Nanobody mutations against Mesorhizobium Msr8512

The target is the Mesorhizobium protein Msr8512: MTDSMLPILRQLHDADGDRARADILLRMPDAVVMTFHPVIDAACHRAGFEAGANFLAVRVSLSLAVRDGKGQPPAELAIVAEQFRIGMAEFSAGAS

The starting nanobody, numbered sequentially along its chain: QVQLQESGGGLVQAGGSLRLSCTVSGRTGSGYIMGWFRQAAGKGREFVAAMRSLLNYTYHTDSVKGRFTISKDSAKNTMYLQMNSLKPEDTAVYYCAHTSGYNFSRRPEKYDNWGQGTQVTVSS

All structures and outcomes here are computed predictions, and none is a laboratory measurement.

1. What does R52→Q do in the nanobody's CDR2? It is expected to reduce affinity sharply. R52 lies against target A57 and hydrogen-bonds to target N54 and the backbone of A53, whereas the mutant has no reliable binding pose. Glutamine can also donate hydrogen bonds, but probably lacks the reach.

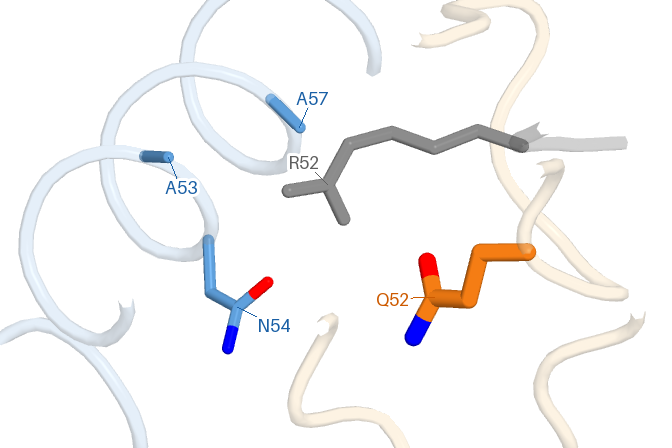
R52→Q beside target A53, N54 and A57, with the old side chain gray, the new one orange and target residues blue. Here and below, any dashes link polar atoms that lie close in one sampled model; the text goes by what most predictions agree on, which may be fewer bonds.

2. How does L55→I/Y57→F/Y102→I/N103→D fare across CDR2 and CDR3? A large reduction in affinity is expected. Originally L55 rests on target A57 and V60, Y57 on target H37 and D41, Y102 on target V58, L77 and V80, and N103 on target F84. The variant cannot be placed with confidence, and no single mutation can be blamed.

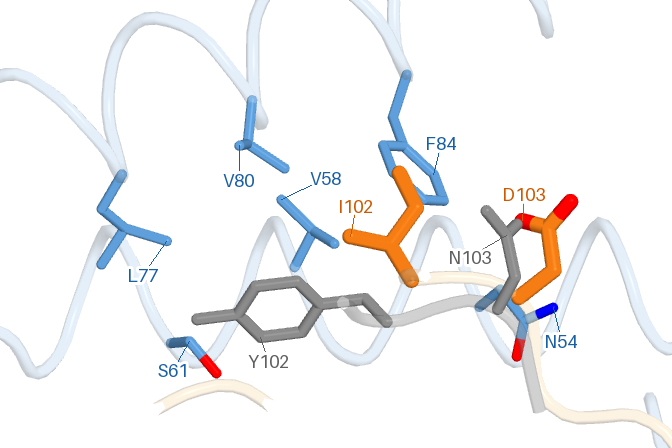
Y102→I/N103→D laid onto the earlier pose, near target N54, V58, L77, V80 and F84.

3. What about N103→Y alone? Expected affinity is essentially unchanged, so the starting design remains the current lead. The ring keeps the contact with target F84 and adds target N54, while the neighboring binder F104 loses target H45. Gain and loss may cancel.

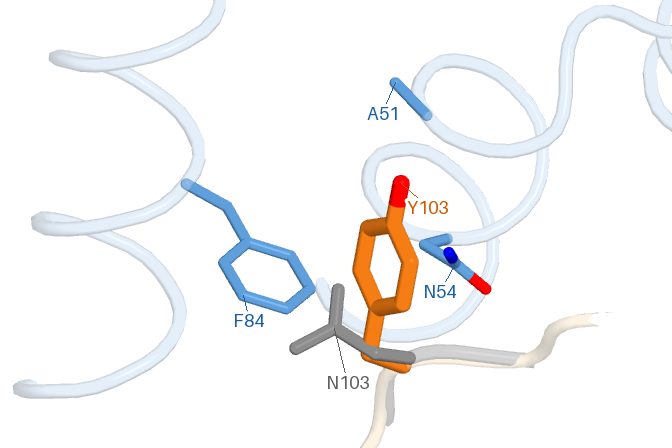
N103→Y with target A51, N54 and F84.

4. What follows from R52→N/N103→P? The pair is expected to reduce affinity greatly, and no dependable pose emerges. Asparagine is probably too short for arginine's bonds to target A53 and N54, while proline could distort CDR3 beside target F84. Either might suffice.

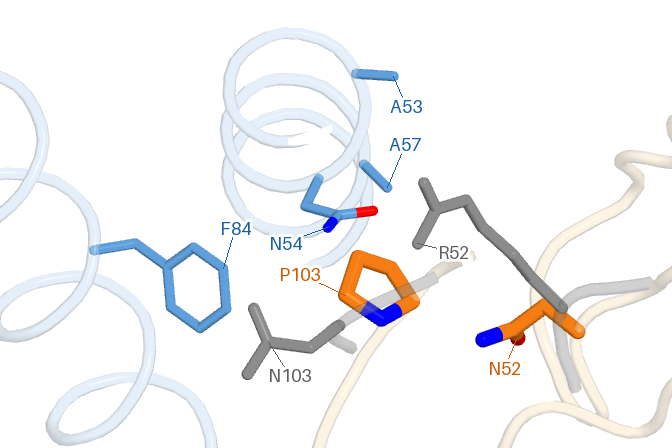
R52→N/N103→P laid onto the earlier pose, near target A53, N54, A57 and F84.

5. Where does L55→V/Y57→T/Y102→F/F104→I leave the design? Its expected affinity is much reduced. Every side chain shrinks, putting at risk Y57's hydrogen bond to target H37 and F104's packing against target H45 and E50. Lost coverage is a plausible cause, but the pose is too uncertain to tell.

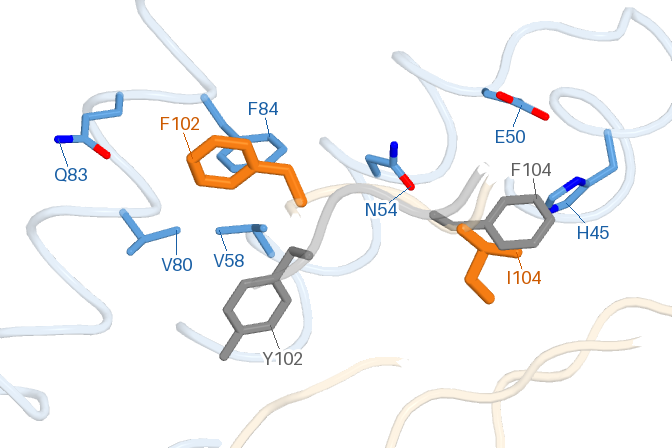
Y102→F/F104→I laid onto the earlier pose, near target H45, E50, V58, V80 and F84.

6. What is the effect of S30→T/L55→F/N103→S/R106→F? It is expected to reduce affinity, with no convincing pose. S30, in CDR1, only grazes target E76, but R106, in CDR3, forms a salt bridge with target E50. Phenylalanine cannot pair with that charge, though the other mutations may also contribute.

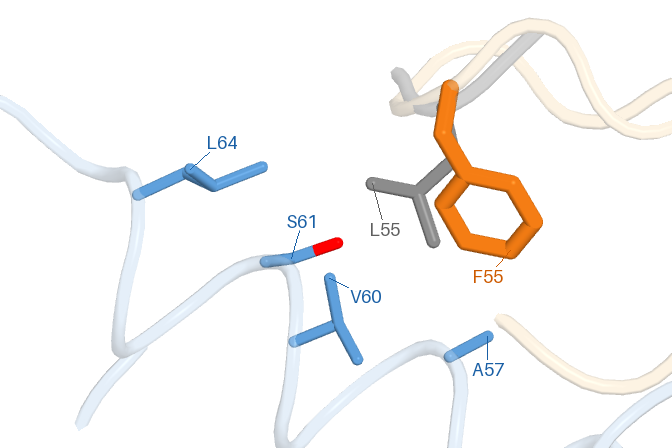
L55→F laid onto the earlier pose, near target A57, V60, S61 and L64.

7. What happens with G31→S in CDR1? It is expected to enhance affinity, and the variant becomes the current lead. Neither residue holds a steady contact with the target. Elsewhere, binder Y102 gains target S61 and R106 settles against target E50, while F104 loses target H45. The effect appears indirect, perhaps because serine restricts a flexible loop.

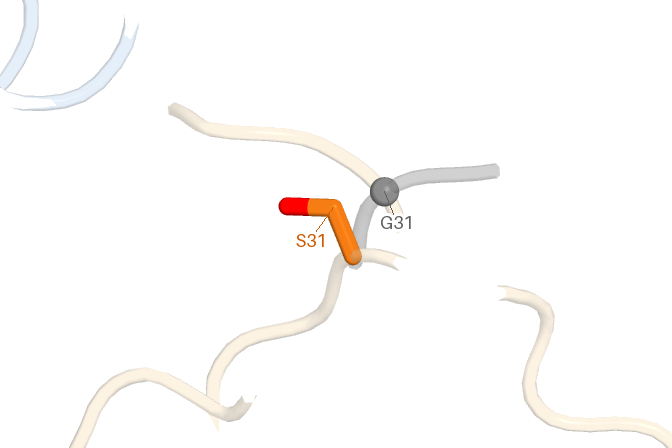
G31→S, with no target residue close enough to be drawn.

8. How does the current lead respond to L54→Y/T99→V/Y102→W/F104→L? Enhanced affinity is expected, and all these mutations carry forward. Binder L54 only brushed target S61, whereas Y54 packs against target A57. W102 keeps target V58, L77 and V80, trading A57 and S61 for F84, so its broad ring plausibly suits this hydrophobic patch. L104 gives up packing on target E50 but keeps the backbone hydrogen bond to target N54, and position 99 has no steady contact either way. Binder N103 gains a hydrogen bond to target N54, while R52 and Y59 lose theirs to target A53 and D41, respectively. The credit belongs to the set.

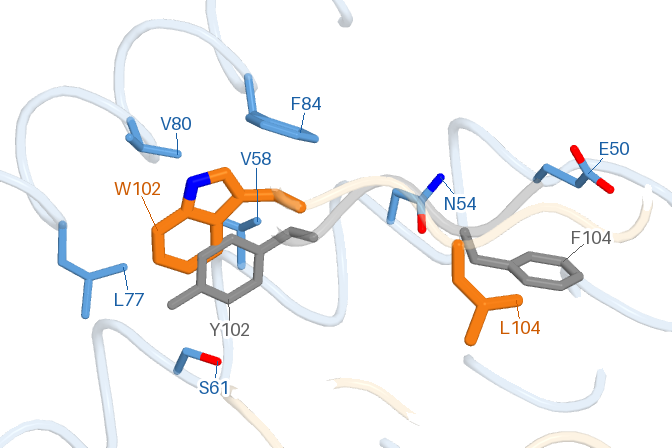
Y102→W/F104→L with target E50, N54, V58, L77, V80 and F84.

9. What does N103→S do in this setting? Affinity is expected to stay about level, and the mutation is not kept. Asparagine packs against target N54 and hydrogen-bonds to it, while serine only skims target N54 and F84. That bond apparently contributes little.

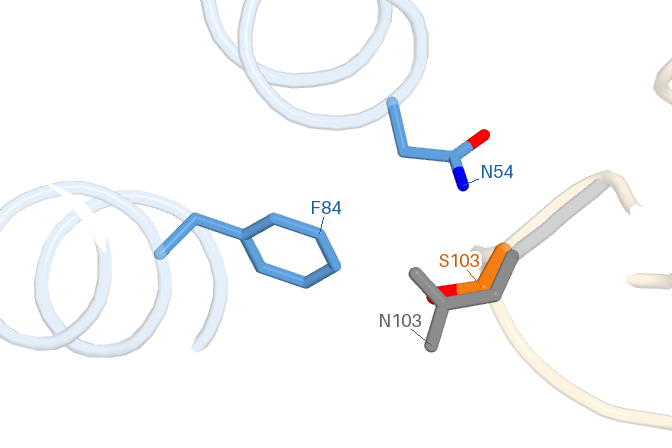
N103→S with target N54 and F84.

10. What comes of Y59→Q/W102→V/S105→K/R106→Y? Expected affinity falls steeply, and no trustworthy pose remains. The mutations remove the ring against target H45, shrink the side chain on the hydrophobic patch, and replace both S105, which hydrogen-bonds to target E50, and R106, its salt-bridge partner. Their separate costs are unknown.

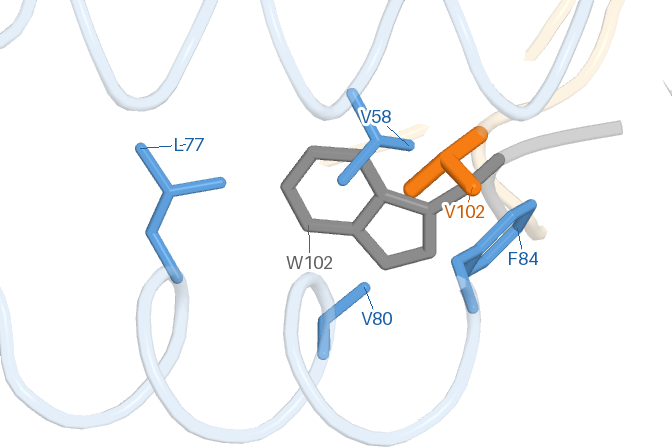
W102→V laid onto the earlier pose, near target V58, L77, V80 and F84.

11. And Y57→F/N103→Y? Together they are expected to enhance affinity, giving a new current lead. Without its hydroxyl, binder residue 57 loses the hydrogen bond to target H37 and the contact with D41, and packs instead against target H37, L56, A57 and V60, a largely nonpolar surface that should suit phenylalanine. Y103 gives up the hydrogen bond to target N54 but spreads over target E50, A51, N54 and F84, bonding to the A51 backbone. Binder Y54 now rests on target V58 and S61, and W102 exchanges target F84 for E76. N103→Y was neutral in trial 3, but the background differs, so neither mutation can claim the gain alone.

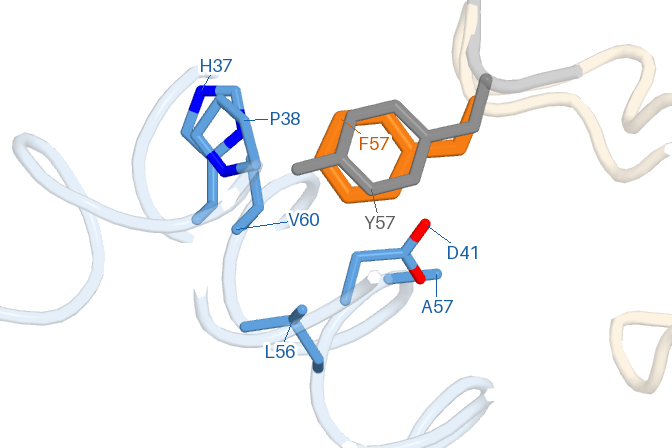
Y57→F with target H37, D41, L56, A57 and V60.

12. What does L55→Y/F57→I/Y103→N/R106→Y bring? It is expected to reduce affinity substantially. Y55 adds a hydrogen bond to target H37, and Y106 one to target H45. However, I57 abandons the phenylalanine's pocket for target P38, N103 makes only glancing contact, and the salt bridge to target E50 disappears. The new hydrogen bonds seem unable to repay the lost packing and charge pairing.

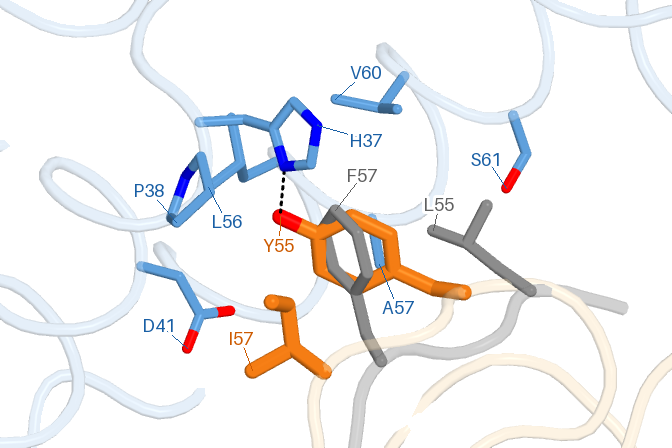
L55→Y/F57→I with target H37, P38, L56, A57 and V60.

13. What is the result of L104→G? A large drop in affinity is expected, and the pose becomes unreliable. L104 meets target N54 through a backbone hydrogen bond, which glycine could also make, so the contacts do not explain this. A bulky side chain, leucine or the earlier phenylalanine, may hold CDR3 in shape.

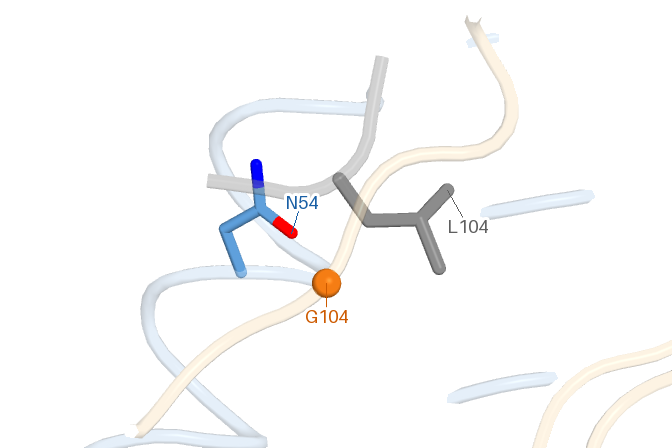
L104→G beside target N54.

14. How about W102→K? This is expected to reduce affinity severely. Tryptophan covers target V58, E76, L77 and V80, while the lysine variant finds no secure pose. Although lysine could in principle pair with E76, the patch is mostly hydrophobic and probably favors a ring over a flexible, charged chain.

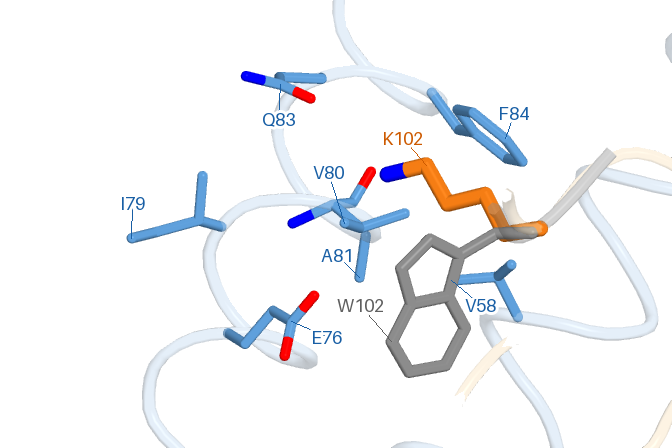
W102→K laid onto the earlier pose, near target V58, E76, V80 and F84.

15. What does Y54→T/R106→K change? Expected affinity is greatly reduced. T54 loses target V58 and scarcely reaches S61. K106 retains its backbone hydrogen bond to target E50, but loses the salt bridge and arginine's bond to the backbone of target G48. Positive charge alone does not seem to reproduce arginine's contacts, though the cost may lie at either position.

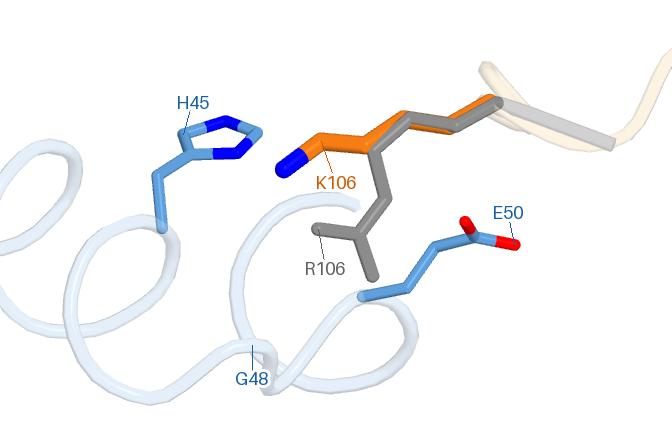
R106→K with target H45, G48 and E50.

16. Where does Y54→K/L104→I lead? Affinity is expected to be far lower, and the pose is uncertain. Lysine replaces the ring lying on target V58 and S61, while isoleucine branches close to the backbone that bonds to target N54. Either could be disruptive, and L104→I is never tested alone.

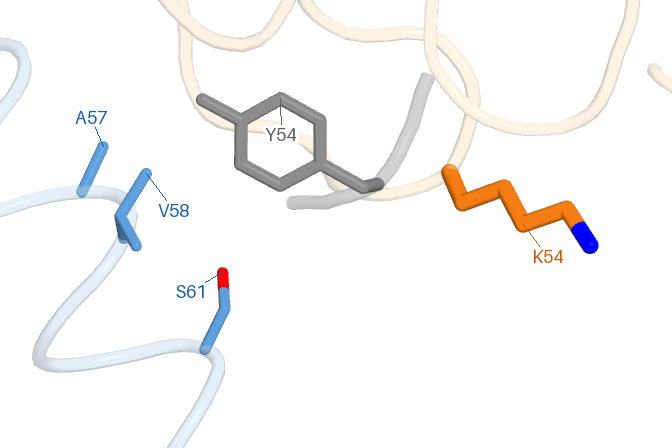
Y54→K laid onto the earlier pose, near target A57, V58 and S61.

17. What happens with Y103→Q? It is expected to reduce affinity. Glutamine keeps only target F84, losing E50, A51 and N54. Binder Y54 also slips off target V58, and W102 shifts from target E76 to F84. Tyrosine seems to matter in this background, though it made little difference in the starting design.

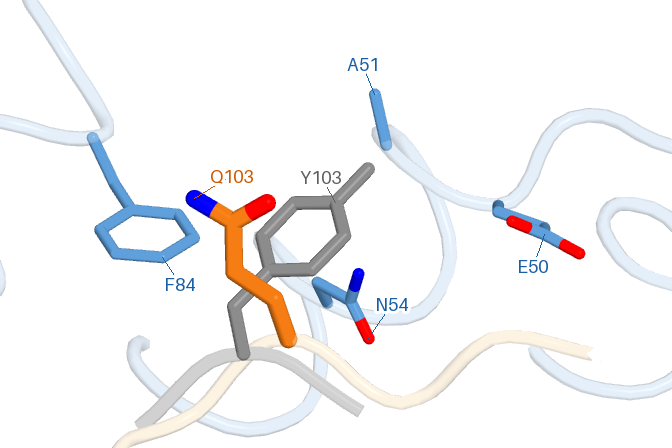
Y103→Q with target E50, A51, N54 and F84.

18. What does the reversion Y54→L do? A large reduction in affinity is expected. Leucine makes no steady contact where tyrosine packed against target V58 and S61. Binder W102 also loses target E76, and Y103 its bond to the target A51 backbone. This isolates position 54 and suggests that its ring helps seat CDR3 as well.

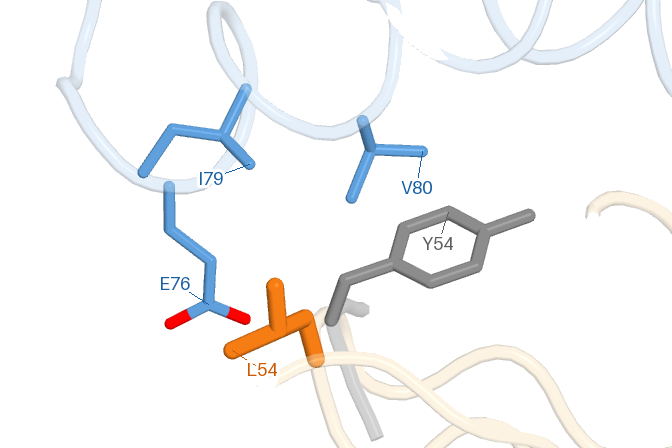
Y54→L with the old binder laid onto the new pose, showing target E76, I79 and V80.

The best design is the one from trial 11, carrying G31→S/L54→Y/Y57→F/T99→V/Y102→W/N103→Y/F104→L. It has a confidently predicted interface and is expected to enhance affinity greatly over the start.

Its sequence is: QVQLQESGGGLVQAGGSLRLSCTVSGRTGSSYIMGWFRQAAGKGREFVAAMRSYLNFTYHTDSVKGRFTISKDSAKNTMYLQMNSLKPEDTAVYYCAHVSGWYLSRRPEKYDNWGQGTQVTVSS

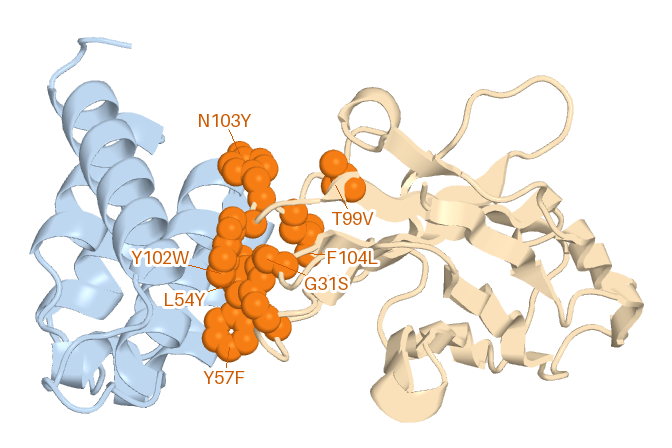
The final complex, with the target pale blue, the binder pale orange and side chains that differ from the start as orange spheres.

The predictions favor a binder that lays aromatic rings across this target's helices. In CDR2, that means Y54 on target V58 and S61, and F57 on target H37, L56, A57 and V60. In CDR3, it means W102 on target V58, L77 and V80 and, in the final context, Y103 spanning target A51, N54 and F84. Binder L55 and Y59 add packing, though neither is tested alone.

The favored polar anchors are R52 at target N54, and S105 and R106 at target E50, with the evidence clearest for R52. Serine at binder position 31 and a bulky residue at 104 appear to help through loop shape. The predictions argue against shortening R52, putting charge on the hydrophobic patch, placing glycine at 104, or replacing the rings at 54 and 103 with smaller side chains.